The target is an archaeal histidine triad (HIT) family protein.

Target sequence: MSEKTIFEKIIEGEIPSYTVYEDETTYAFLDANPLAPGHTLVVPKEPYERLNDMPPELVGDVFSTAGEIADAVEAATDATATTLAINNGEDAGQEVPHAHLHIVPQTAEDGPKSIHRLFDMAELDDDEMADIAEEIKTHQ

Starting binder: SPTPEQVARRTRYFGRFMRQLSKYFGHFMRNAEKAGDDARYREAAGRHERVATEAIREYEDFLAQ

Every structure and every verdict on binding here is computed rather than measured.

Problem: How does the starting binder, our baseline, respond to Y13R in helix 1 together with R47M in helix 2?

Solution: The mutant comes out about level in the prediction, so the baseline stays. R13 trades the tyrosine's hydrogen bond to the backbone of target K4 for salt bridges with target E3 and E49. M47 gives up a backbone hydrogen bond to target G13 and rests on target P16. These gains and losses may cancel.

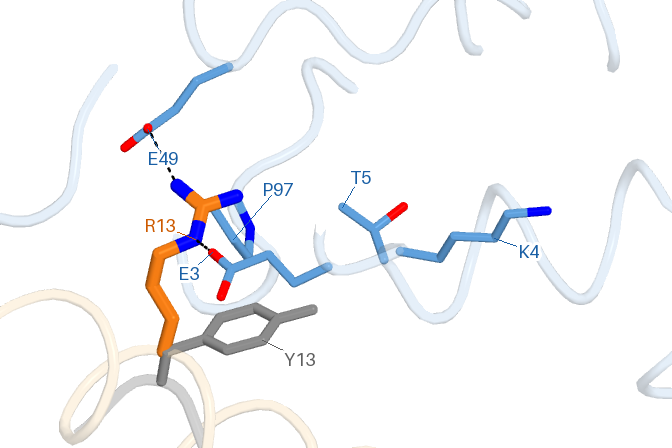
Y13R, with the old side chain gray, the new one orange, and target residues including E3, K4, E49 and P97 blue. Throughout, dashed lines are the polar contacts of just the one model drawn; the text goes by what most predictions agree on, which may be fewer bonds.

Problem: What does F17I, in helix 1, do?

Solution: The prediction is roughly a tie, and F17 remains. Its ring lies against target I6 and K9, whereas isoleucine only grazes target E3 and I6. New contacts elsewhere, including a hydrogen bond from binder Y13 to the backbone of target I6, may compensate.

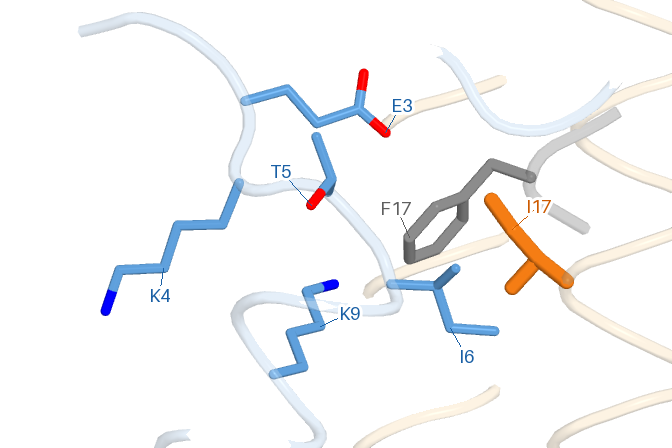
F17I beside target E3, I6 and K9.

Problem: What happens with F28A in helix 1 and E58Y in helix 2?

Solution: This pair comes out ahead in the prediction and becomes the baseline. Alanine keeps the contact with target P16 but loses target Y18. Tyrosine still touches target E3, without setting a negative charge beside it as glutamate does. Less repulsion could help, but neither replacement is tested alone.

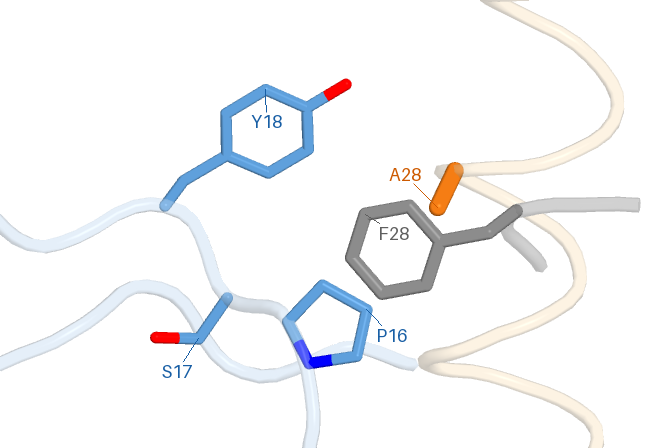
F28A near target P16, S17 and Y18.

Problem: How does Y24Q, in helix 1, fare?

Solution: It falls behind in the prediction and is set aside. The tyrosine touches target I6, I10, I15, S17, F29 and A32, a largely nonpolar patch, of which glutamine reaches only I15 and A32. In this baseline, the lost packing apparently goes uncompensated.

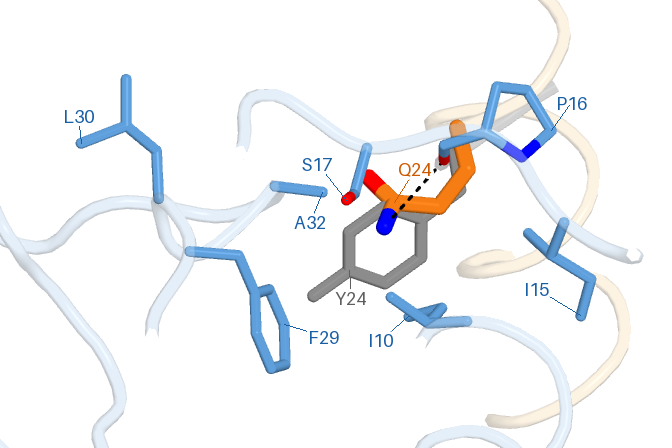
Y24Q among target I10, I15, F29 and A32.

Problem: Does R16T, in helix 1, change the ranking?

Solution: Yes, the prediction puts it ahead, and it is carried forward. Both side chains touch target E95, so the direct contact does not explain the gain. The shorter threonine may let its neighbours settle differently: binder Y13 gains a hydrogen bond to the backbone of target I6 while leaving target E90 and E95.

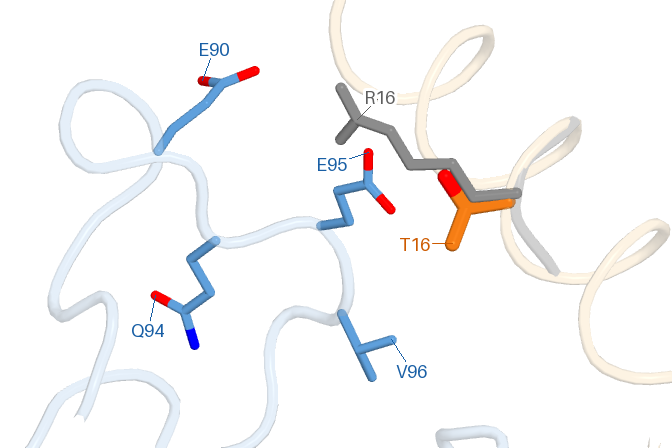
R16T next to target E90, E95 and V96.

Problem: What comes of combining Y13R and N31M, both in helix 1?

Solution: The mutant comes out behind in the prediction, and neither replacement is kept. R13 pairs with target E49 and still touches target P97, but loses the tyrosine's backbone hydrogen bond to target I6 and its contact with target V96. M31 merely brushes target Y18, to which asparagine makes a hydrogen bond. Either loss could be responsible.

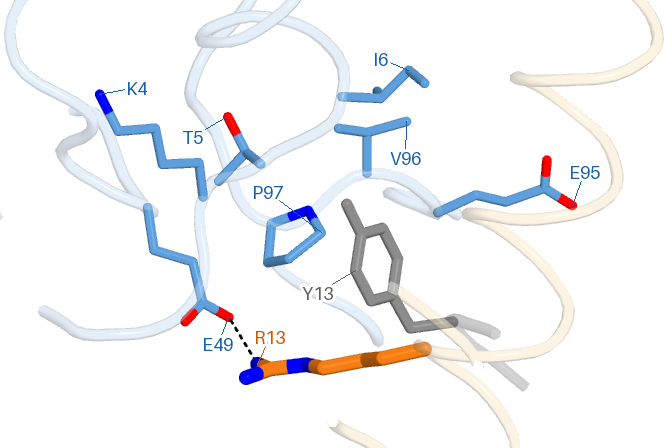
Y13R with target I6, E49, V96 and P97.

Problem: What if F17Y adds a hydroxyl to this helix 1 ring?

Solution: Predicted binding is about unchanged, so the baseline stands. Tyrosine stays against target I6 and forms a hydrogen bond with target K9, where phenylalanine simply leans on it. That bond may be worth little because both partners could otherwise bond with water.

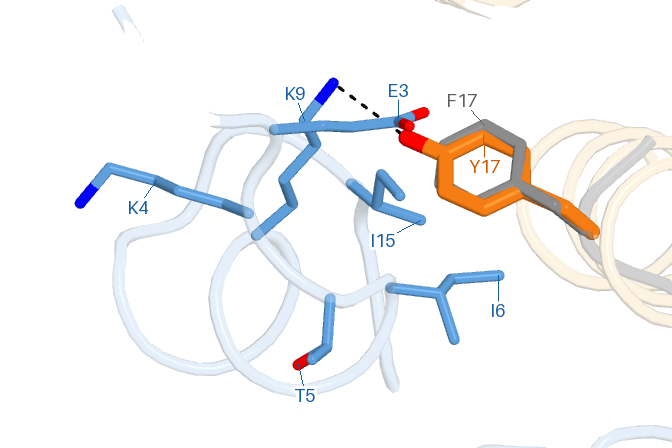
F17Y alongside target I6 and K9.

Problem: Where do Q20I in helix 1 and Y58D in helix 2 leave the design?

Solution: They put it ahead in the prediction, and both join the baseline. Isoleucine touches target I6 as glutamine does, but offers that nonpolar side chain a nonpolar partner. Aspartate loses the tyrosine's hydrogen bond to the backbone of target M1 and returns a negative charge beside target E3. Chemistry suggests Q20I as the helpful change, though the pair cannot establish this.

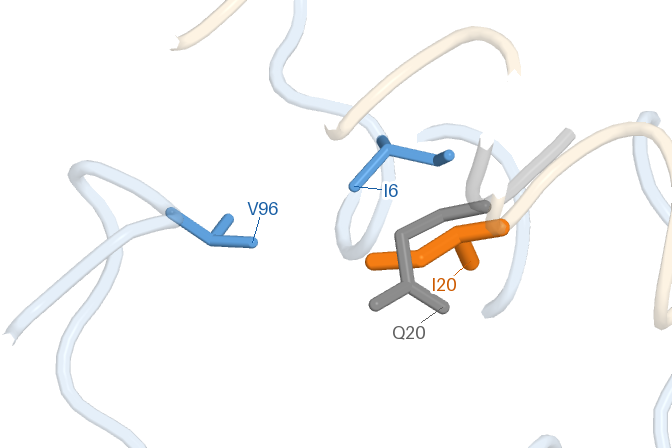
Q20I facing target I6 and V96.

Problem: What is the effect of R12V, in helix 1?

Solution: Mutant and baseline finish about even in the prediction, and R12 stays. Valine gives up the salt bridge with target E90 and touches target E95, to which binder T16 gains a hydrogen bond. This particular salt bridge seems replaceable.

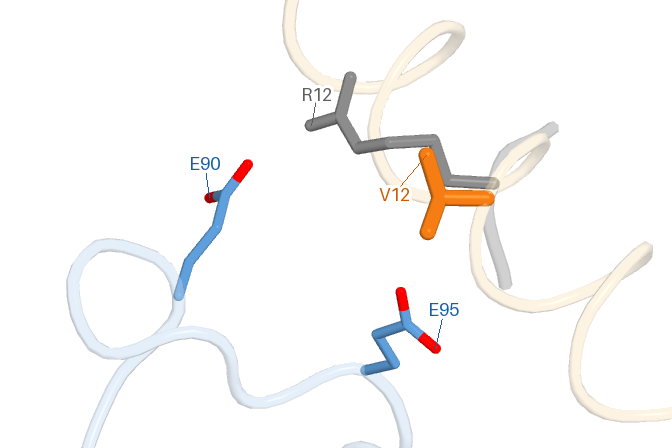
R12V near target E90 and E95.

Problem: How does F17M, a flexible chain in place of the helix 1 ring, compare?

Solution: It lands neither ahead nor behind in the prediction and is not adopted. Methionine keeps the contact with target I6 but loses target K9, while binder L21 now also reaches target I6. An aromatic ring appears optional here.

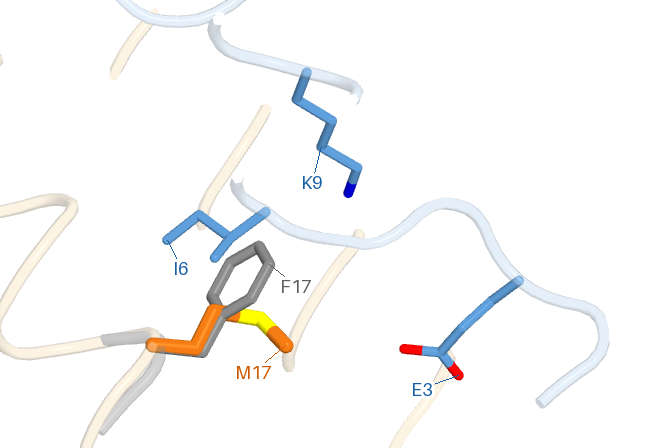
F17M with target E3, I6 and K9.

Problem: What do Y24Q and N31D do together in helix 1?

Solution: The mutant comes out ahead in the prediction and is the new baseline. Glutamine touches target I10, I15 and A32, but lacks the tyrosine's wider packing and its backbone hydrogen bonds to target L30 and A32. Aspartate keeps the hydrogen bond to target Y18, and its charge may strengthen that bond. Y24Q alone falls behind in an earlier baseline, so N31D may be compensating, but binder positions 16, 20 and 58 have also changed since that comparison.

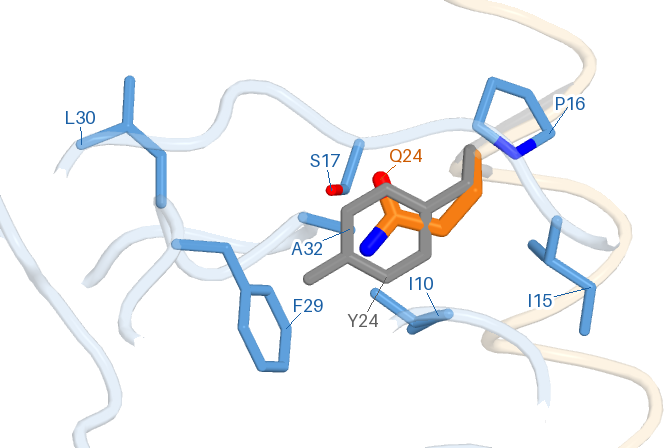
Y24Q surrounded by target I10, I15, F29, L30 and A32.

Problem: How does the helix 1 pair R10Y and F17E perform?

Solution: The prediction places it behind, and both are dropped. Y10 loses the arginine's salt bridge with target E3 and finds no lasting partner. E17 loses contact with target K9 and sets a charge against nonpolar target I6. Both changes are plausibly costly.

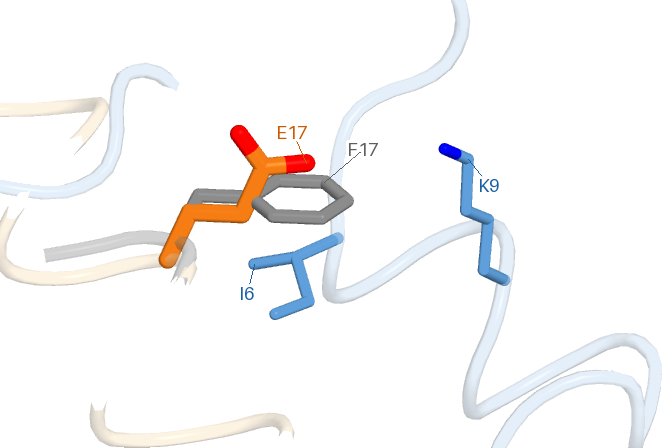
F17E beside target I6 and K9.

Problem: What follows from A44L, in helix 2?

Solution: The design moves ahead in the prediction, and leucine is kept. Alanine has no consistent contact with the target, and leucine only skims target P16, while binder Q24 gains contact with target S17. These small changes hardly explain the result; the larger side chain may help support the binder's helices.

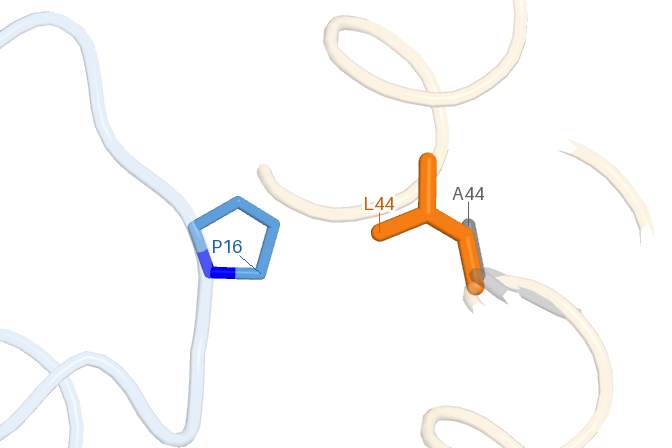
A44L near target P16.

Problem: What is the result of R9Y with T16H, both in helix 1?

Solution: This mutant comes out behind in the prediction, leaving the baseline in place. Tyrosine still touches target E90 but cannot reproduce the arginine's salt bridges with target E49 and E90. Histidine stays against target E95 without the threonine's hydrogen bond. Touching these acidic residues is probably a poor substitute for bonding with them.

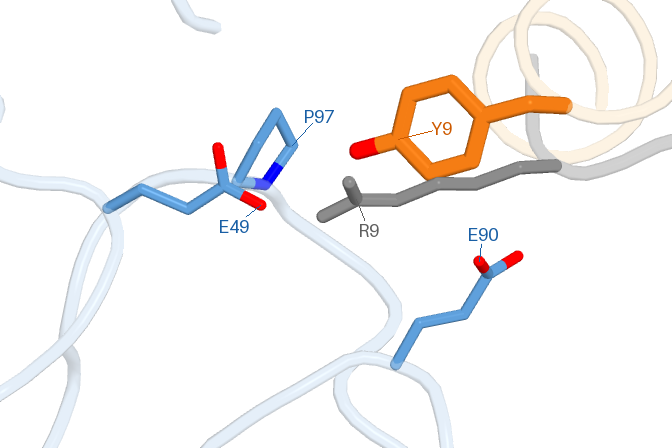
R9Y with target E49, E90 and P97.

Problem: And what of R9M with F25L, also in helix 1?

Solution: The pair trails the baseline in the prediction and is discarded. Methionine touches target E90 but forms neither salt bridge. Leucine keeps the phenylalanine's contacts with target I15 and P16, although binder V51 loses target I15. Both mutants lacking R9 fall behind, which suggests that its charge matters, but each carries a second replacement.

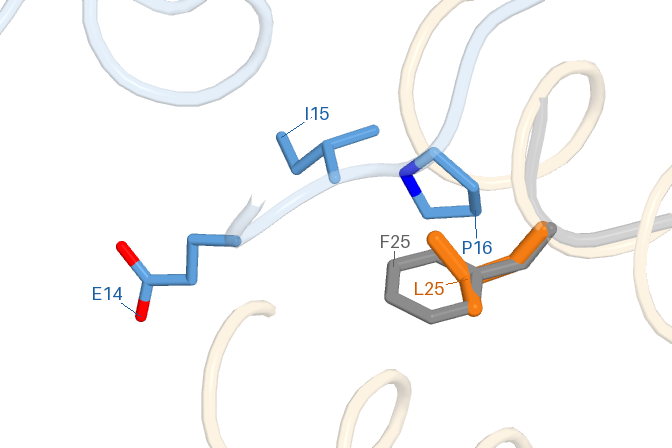
F25L next to target E14, I15 and P16.

Problem: How do R19S in helix 1 and D58K in helix 2 work out?

Solution: The prediction is close to a draw, and the baseline holds. Serine loses the salt bridge with target E95 and makes only glancing contact with target N33. Lysine removes the like-charge pairing with target E3 but creates one with target K9, whose salbridge partner, binder E54, no longer engages it. Any relief may be offset by these losses.

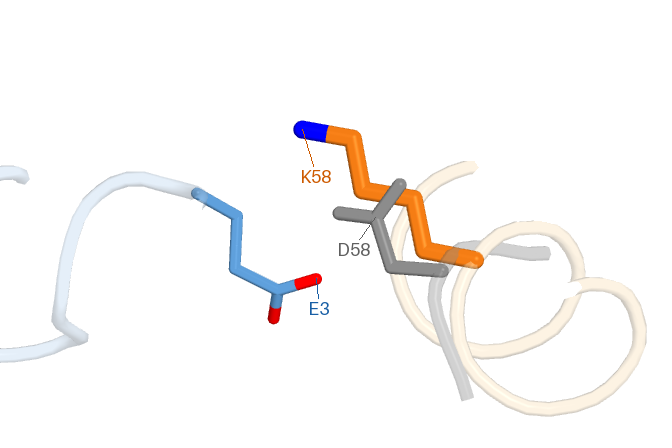
D58K beside target E3.

The best design overall is the baseline reached with A44L. It differs from the start by R16T, Q20I, Y24Q, F28A, N31D, A44L and E58D, and comes out far ahead of it in the prediction, with a confidently modelled interface.

Final binder: SPTPEQVARRTRYFGTFMRILSKQFGHAMRDAEKAGDDARYRELAGRHERVATEAIRDYEDFLAQ

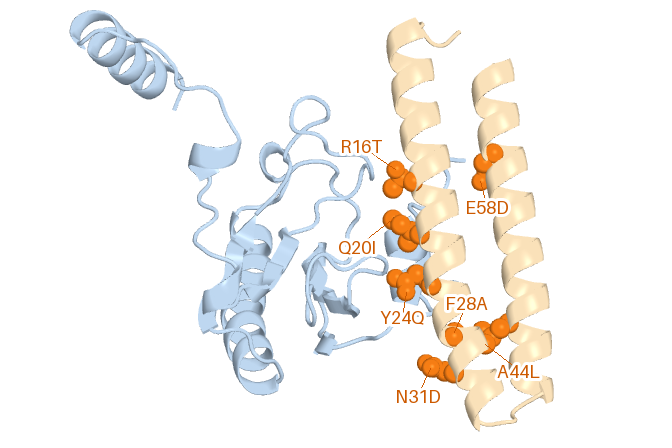
The whole final complex, with the target pale blue, the binder pale orange, and side chains that differ from the start as orange spheres.

Against this target, the predictions favor a binder whose first helix combines a nonpolar middle with polar contacts on either side. Binder F17 and I20 cover target I6, while binder L21, F25 and A28 cover target I15 and P16. Position 17 accepts isoleucine, methionine or tyrosine about as well as phenylalanine, and in helix 2 leucine is preferred to alanine at position 44.

On one side, binder arginines 9, 10, 12 and 19 meet the acidic target residues E3, E49, E90 and E95. More positive charge is not always favored: threonine beats arginine at 16, and valine matches it at 12. Binder Y13 supplies both packing and a hydrogen bond to the target backbone. On the other side, the best design has a hydrogen-bond acceptor at 31 for target Y18, and glutamine at 24 comes out ahead only in the mutant that also brings this aspartate.

The predictions caution against removing the charge at binder 9 or 10, placing an acid at 17, or giving up the hydrogen bonds at 13, 16 and 31. Each of these cautions rests on paired replacements, so the cost at any single position remains uncertain.